Client: The surface in question is one face of a HicB-like antitoxin domain-containing protein from Companilactobacillus, possibly a single domain of it. The target sequence is: MKAVYPIIMRNCKRNYYPYFIDIPDFDISLHAEDPYSGMQAARHRIVDEIDMLAENGKNIPRSNYIIPTSYQADIITLVDVDTNEFYNEKFEHENERHLSYN
The binder is a 93-residue minibinder, and its starting sequence is: MDEDPAEVIRRVAERYARDAELLETYERGDFRFEIYRQEKDGKRYILVIRTNLETGRTLIVFLGPADGSDEEMYRIARRIVRRFEPEIDLEED

Predicted structure:
């Protein structure tokens, strides 16, 4: 299943995980060290939430392409997700070295 | 979803870029980066569009509206562009 959702990031100007990331369509939020890692974390969290909603027979939010420009935000972006995830990531690692991020 | 997410994000990016001023474009590895200035309702935004030239996948990023100066917004944009740049695409890799 493929979908698109907006995420909204705000720099809270703290030393520790300064970016607050809001995912409005799922009413969830998270903290991140920088916009890139925050975007990746948001994609993983959205996929996990979709999988949980589907497993429990609950409604999955439809794709949302609207950029919420009325927000007081530092960064607004659209993330695409694919819940048909592959651990080997053959679509994303065709010629790229594997990196472990534990 | 009924539509290809990459196609949707690309169309959204093209729509916003239409009314924006291109400031810089460059390619790095398999990506093209375009940085625009967009003004809406008297507020300033920096729009960054990254296109994966191999897959067509598009990333769209809006910076703002912020109360910061023009210089602050440009510094933030350059930092964010670097955070979305790929690792250097070396030939031996």
């Amino acid at each position: 299943m493929k979908a698109v959702y907006p995420i909204i990031m705000r720099n809270c100007k703290r030393n520790y995980y300064p970016y607050f990331i809001d995912i409005p369509d799922f009413d969830i939020s998270l903290h991140a060290e920088d916009p890139y890692s925050g975007m990746q974390a948001a994609r993983h969290r959205i996929v996990d939430e979709i999988d949980m909603l589907a497993e429990n027979g609950k409604n999955i939010p439809r794709s949302n392409y609207i950029i919420p420009t009325s927000y007081q935000a530092d960064i607004i972006t659209l993330v695409d997700v694919d819940t048909n995830e592959f651990y080997n990531e053959k679509f994303e690692h065709e010629n790229e070295r594997h990196l472990s991020y534990n | 979803m009924d539509e290809d997410p990459a196609e949707v994000i690309r169309r959204v990016a093209e729509r916003y870029a239409r009314d924006a001023e291109l400031l810089e474009t460059y390619e790095r590895g398999d990506f093209r980066f375009e940085i625009y200035r967009q003004e809406k309702d008297g507020k300033r935004y920096i729009l960054v569009i990254r296109t994966n030239l191999e897959t067509g996948r598009t990333l769209i990023v809006f910076l703002g509206p912020a109360d910061g100066s023009d210089e602050e917004m440009y510094r933030i944009a350059r930092r964010i562009v670097r955070r979305f740049e790929p690792e250097i695409d070396l030939e031996e890799d």
What does it cover?

Consultant: Mostly a greasy strand of the target, I75 to D80, with the strand K2 to V4 beside it and a helix carrying P35, Y36 and M39 at one edge. The binder's helix 1 lies over V4, I67 and L78, its strand 4 pairs with the target strand through backbone hydrogen bonds, and its helix 2 reaches P35 and M39. Structures and outcomes alike are computed, not measured: each effect rests on how a structure prediction model rates the interface, so real binding remains unknown.

Client: Take E91D, in the loop near the binder's C-terminus. Does that variant bind better or worse than the parent sequence?

Consultant: Neither; predicted binding is about the same, and the parent sequence stays. E91 has no steady contact with the target, and neither does D91. The substitution also keeps the negative charge, which probably explains why little changes.

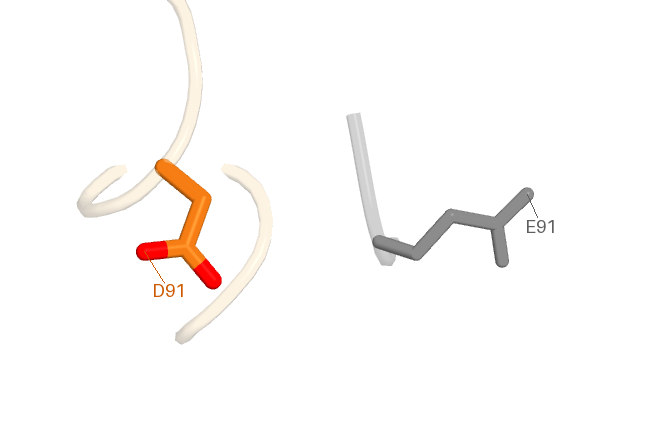
Close-up of E91D, old side chain gray and new one orange, with no target residue (blue) close enough to be drawn. Dashes in these pictures mark polar contacts in a single prediction; the discussion ignores those that don't recur across predictions.

Client: Next, four together: I9N on helix 1, V61A on strand 4, I80V on helix 2 and E87D in a loop. Do they sacrifice binding strength?

Consultant: Yes, by a large margin in the prediction, so none is kept. In the parent, I9 packs against the target's V4, L78 and D80, I80 rests on I75, V61 makes only light contact, and E87 makes none. The variant has no reliable modelled placement, so its new contacts can't be read. Polar asparagine in a greasy spot is a plausible contributor, but the four aren't separated.

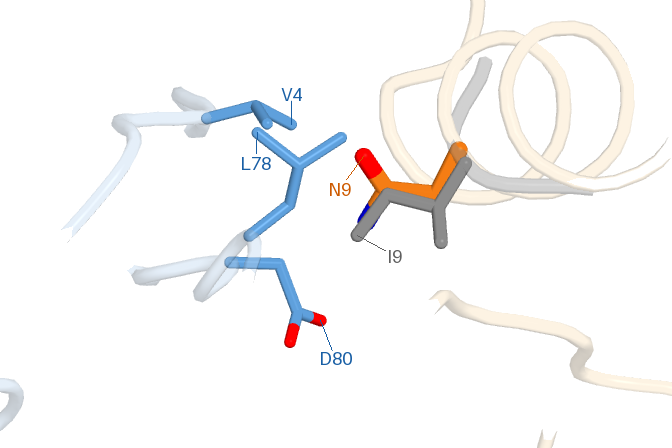
Close-up of I9N, the variant laid onto the earlier design's pose, with target residues V4, L78 and D80.

Client: How does Y16H on helix 1, paired with D30E in a loop, change affinity for the target?

Consultant: It probably raises it, so both substitutions join the parent sequence. Y16 packs on the target's I67, and H16 still does. Residue 30 has no steady contact before or after. Binder residue K40 newly packs on T69, but that is thin evidence, and the contacts don't really explain the predicted gain or show which substitution matters.

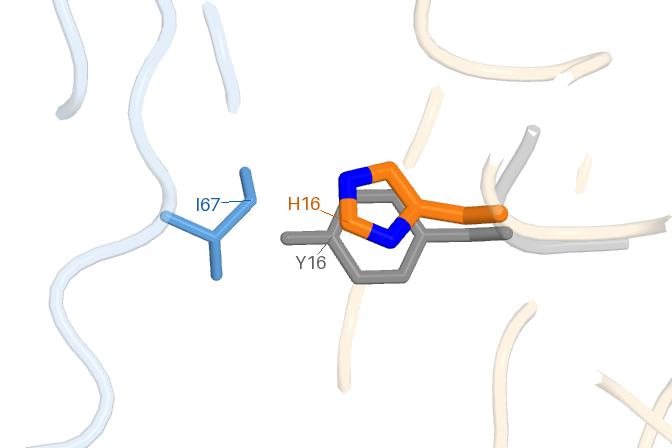
Close-up of Y16H beside target residue I67.

Client: With H16 and E30 in place, is V8I plus I60V an upgrade?

Consultant: No, a downgrade by prediction, and the parent sequence stands. I8 keeps V8's packing on the target's Y65 and adds V4. V60 keeps I60's packing on L78 and its backbone hydrogen bond to T77. The visible losses are elsewhere: D41's hydrogen bond to T69 and Y45's packing on the same residue. The contacts at the two changed positions don't account for the result.

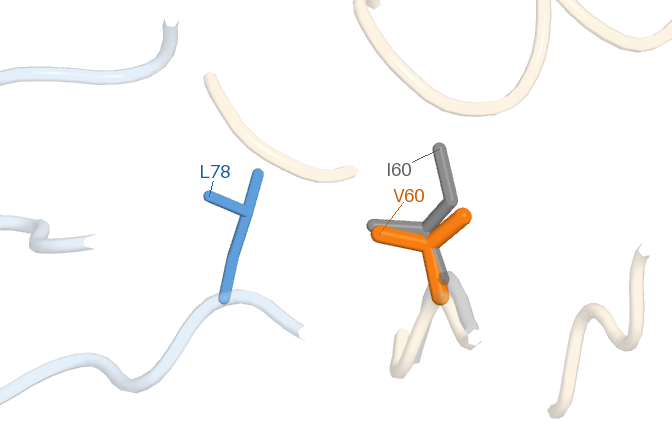
Close-up of I60V beside target residue L78.

Client: Consider M1E at the N-terminus with K43H on strand 3. Do they raise, lower or preserve binding?

Consultant: They preserve it, as modelled, and the parent sequence is unchanged. M1 packs on the target's K2, while E1 holds no steady contact. K43's side chain hydrogen-bonds to the backbone of T69, and H43 loses that too. The pose shifts: F62 gains I76 and I80 gains P35, while K40, D41 and Y45 let go of T69. Gains and losses may roughly offset.

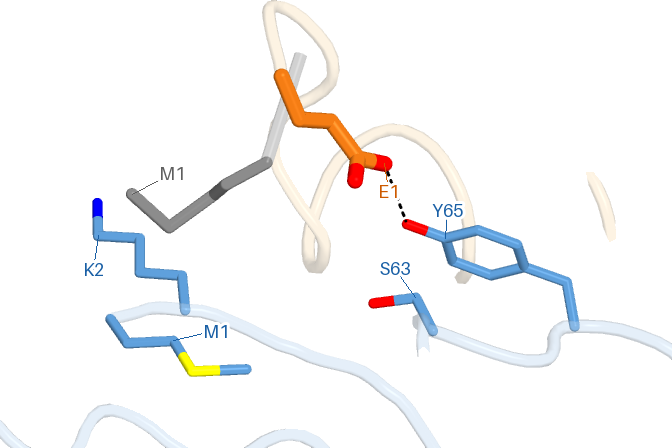
Close-up of M1E with target residues M1, K2, S63 and Y65.

Client: Now P5V on helix 1, K43L on strand 3, and F62M and L63F on strand 4. Better or worse than the parent sequence?

Consultant: Worse; predicted binding drops, and the four are set aside. V5 keeps P5's contacts with the target's K2 and V4 but loses A3 and D80. L43 cannot make K43's side-chain hydrogen bond to T69, though K43H lost it without a predicted cost. M62 and F63 keep their predecessors' contacts, with I67 and I75 respectively. I9 and V12 both lose L78, so weaker helix 1 packing may contribute, but no single substitution can be blamed.

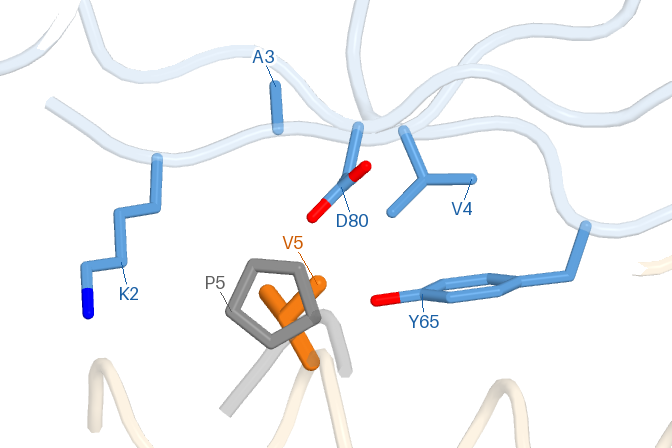
Close-up of P5V with target residues K2, A3, V4, Y65 and D80.

Client: F84M changes a single helix 2 residue. Does it sacrifice binding strength?

Consultant: Yes, strength is predicted to fall, and F84 stays. F84 packs on the target's P35, M39 and I75, whereas M84 only brushes Y36. As this is the only change, the effect belongs to it: methionine lacks the aromatic ring, and probably can't replace its broad packing here.

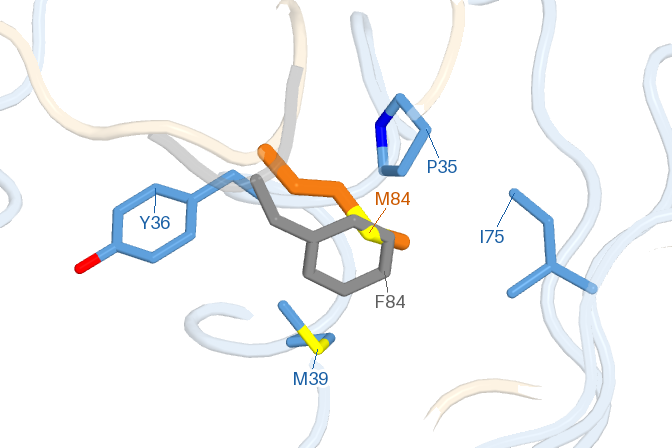
Close-up of F84M with target residues P35, Y36, M39 and I75.

Client: How do P5D on helix 1 and I80E on helix 2 change affinity?

Consultant: They probably lower it, and greatly, so the parent sequence keeps P5 and I80. P5 packs on the target's K2, A3, V4 and D80, and I80 packs on I75. The variant has no dependable modelled pose. A likely reason is that both substitutions put a negative charge where a greasy side chain was packing, but their separate shares are unknown.

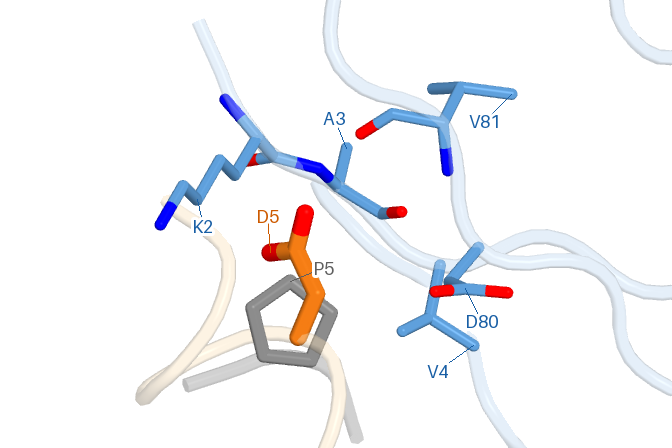
Close-up of P5D, the variant laid onto the earlier design's pose, with target residues K2, A3, V4, D80 and V81.

Client: Is K43R on strand 3, with V61L and F62L on strand 4 and E87K in a loop, an upgrade?

Consultant: Yes, a predicted upgrade, and all four enter the parent sequence. R43's side chain keeps the hydrogen bond to the backbone of T69. L61 packs on the target's T77, where V61 made only light contact. L62 keeps I67 and the backbone pairing with I76, and now packs on I76 as well. K87 grazes H98. Some contacts go, including P5 with A3 and D41 with T69. Better greasy packing from the two leucines may help, though the four substitutions aren't isolated.

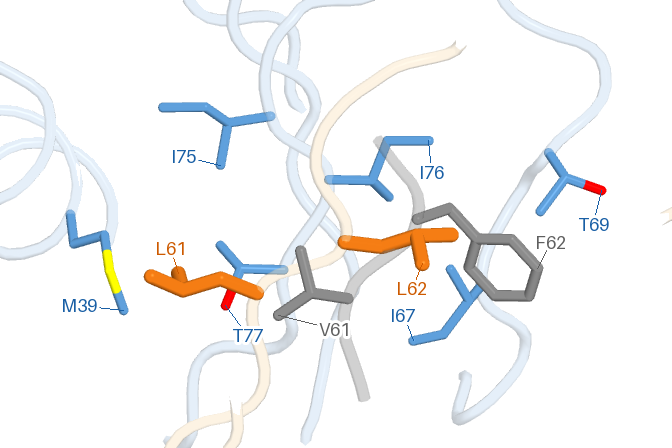
Close-up of V61L and F62L with target residues M39, I67, T69, I75, I76 and T77.

Client: From that new parent, consider V12F and H16M on helix 1, N52Y on strand 3 and I60Q on strand 4. Raise, lower or preserve?

Consultant: They lower predicted binding severely, and none is kept. V12 packs on the target's I67 and L78, H16 on I67, and I60 on both, with a backbone hydrogen bond to T77. N52 hydrogen-bonds to E94. No trustworthy pose replaces these contacts. Polar glutamine among greasy residues may be part of the problem, but the set can't be untangled.

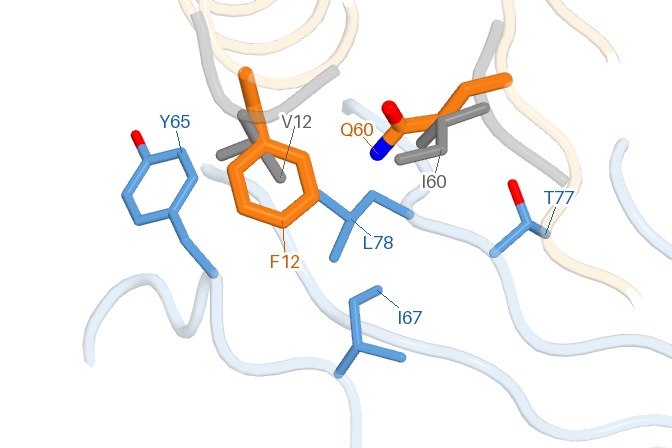
Close-up of V12F and I60Q with target residues Y65, I67, T77 and L78.

Client: E3F sits near the N-terminus, P5F on helix 1, and L62R and L63Y on strand 4. Does that variant bind better or worse?

Consultant: Neither; the prediction is about level, and the parent sequence stays. F5 keeps P5's contacts and adds the target's A3 and V81. R62 gives up packing on I67 and I76, but its side chain hydrogen-bonds to the backbone of P68. Y63 packs on A73 instead of I75, and F3 loses E3's faint touch on Y65. The pose shifts, and R43 and Y45 both lose T69. The larger F5 may compensate for losses elsewhere.

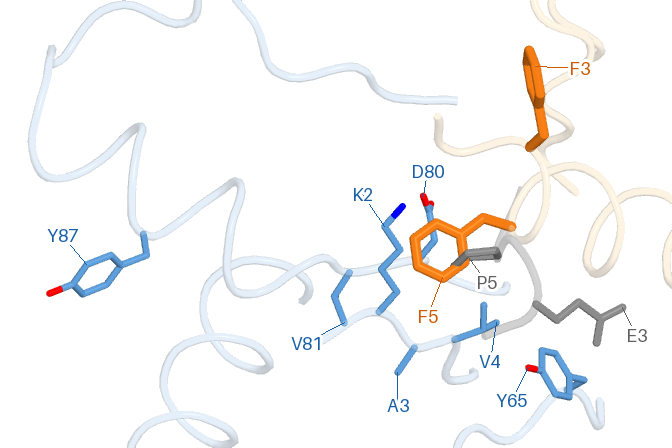
Close-up of E3F and P5F with target residues K2, A3, V4, Y65, D80, V81 and Y87.

Client: Y45H, on strand 3, comes alone. Does it sacrifice binding strength?

Consultant: No, predicted strength is preserved, though the substitution isn't carried forward. Y45 packs on the target's T69, and its side chain hydrogen-bonds to that residue's backbone. H45 barely reaches T69, and R43 loses its own hydrogen bond there as the pose shifts. The likely inference is that these T69 contacts add little to the predicted strength.

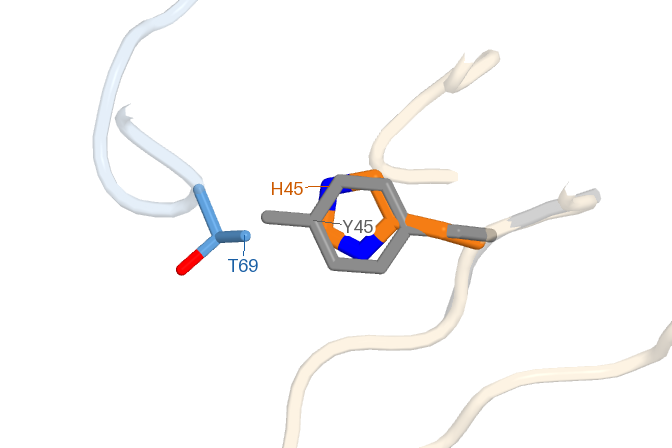
Close-up of Y45H beside target residue T69.

Client: How does E30M, with L90A in the C-terminal loop, change affinity?

Consultant: It probably leaves it unchanged, so E30 and L90 remain. E30 now forms a salt bridge with the target's R97, and M30 packs on that same residue instead. Residue 90 has no steady contact either way. Packing may stand in for the lost charge pairing, even though L62 also loses I76.

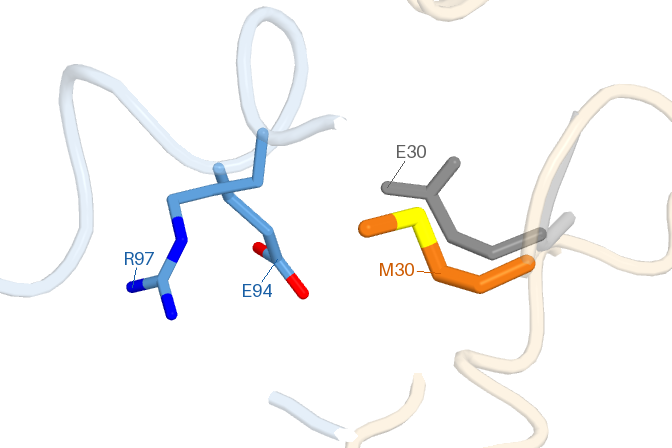
Close-up of E30M with target residues E94 and R97.

Client: Is G64L, at the end of strand 4, together with K87D, D89T and E91Y near the C-terminus, an upgrade?

Consultant: No, a predicted downgrade, and the parent sequence holds. L64 keeps G64's backbone pairing with the target's D74 and even adds packing on A73 and I76. D87 loses K87's light touch on H98, while residues 89 and 91 have no steady contact before or after. The pose shifts, costing Y45 its T69 contacts and L62 its packing on I76. The contacts leave the cause unclear.

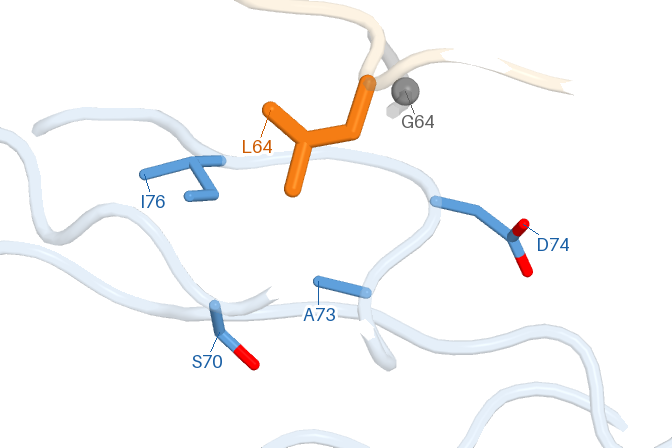
Close-up of G64L with target residues S70, A73, D74 and I76.

Client: Consider R50L on strand 3. Does it raise, lower or preserve binding?

Consultant: It lowers it, by prediction, so R50 stays. R50 hydrogen-bonds to the target's N95, and L50 has no steady contact. This substitution is alone, so the drop is its own. Leucine's side chain cannot hydrogen-bond, which probably matters at this polar edge.

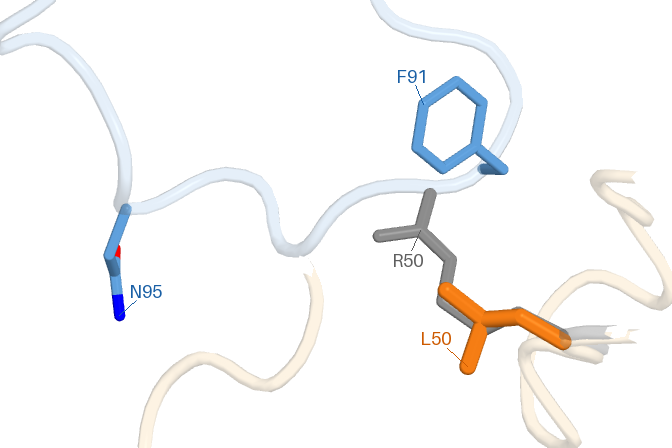
Close-up of R50L with target residues F91 and N95.

Client: And R83F, on helix 2? Better or worse than the parent sequence?

Consultant: Better; predicted binding improves, and F83 is carried forward. R83 only skims the target's D34, P35 and Y36. F83 packs firmly on D34 and P35, and the binder's backbone at this position hydrogen-bonds to N95. With nothing else changed, the gain belongs to R83F, probably because an aromatic ring suits the proline surface better than a loosely placed charge.

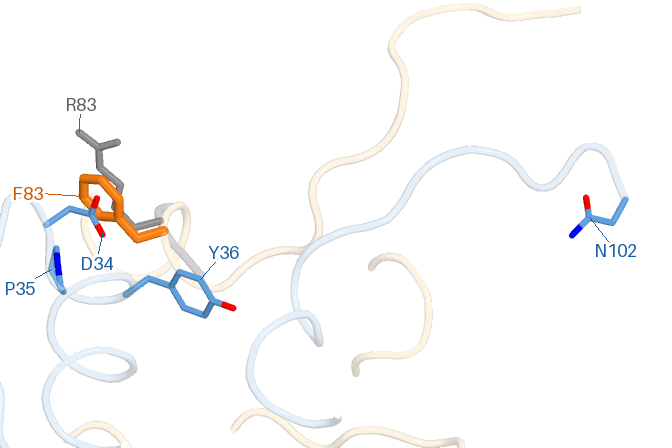
Close-up of R83F with target residues D34, P35, Y36 and N102.

Client: Where does that leave the design?

Consultant: The R83F variant is the overall best, predicted to be far better than the start, with a confident modelled interface. It carries Y16H, D30E, K43R, V61L, F62L, R83F and E87K. Its sequence is: MDEDPAEVIRRVAERHARDAELLETYERGEFRFEIYRQEKDGRRYILVIRTNLETGRTLILLLGPADGSDEEMYRIARRIVRFFEPKIDLEED

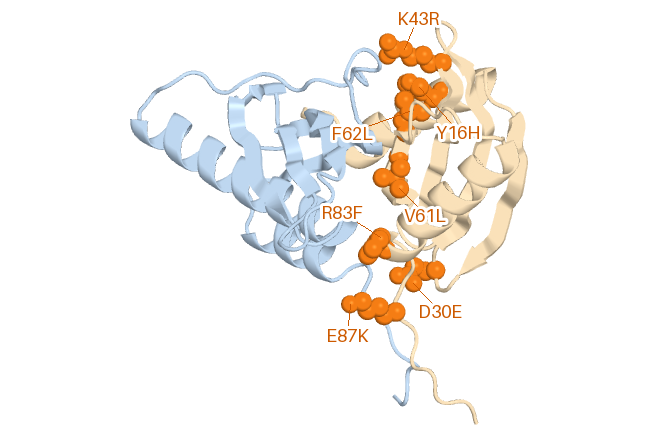
The whole final complex, target pale blue and binder pale orange, with side chains that differ from the start shown as orange spheres.

Client: So what does this target want from a binder?

Consultant: The predictions favor a greasy core with polar contacts at its rim. The clearest lessons come from single substitutions. Keep phenylalanine at 84, against the target's P35, Y36 and M39, and at 83, beside D34 and P35. Keep arginine at 50, where it can meet E94 and N95. Position 45 looks tolerant, since histidine does about as well as tyrosine.

The rest is more tentative, because those substitutions came in groups. I9, V12, I60 and I80 line the greasy center around V4, L78 and I75, and every group that altered one of them fared worse, even with the mild changes I60V and I80V. Avoid introducing charge or polarity there. At position 5, proline is the safest choice: phenylalanine held level in its group, while valine and aspartate were in losing ones. Leucines at 61 and 62 came with a gain, but arginine at 62 was tolerated in its group, so a greasy residue there is a preference rather than a rule. Leave G64 alone until a leucine there is tried by itself.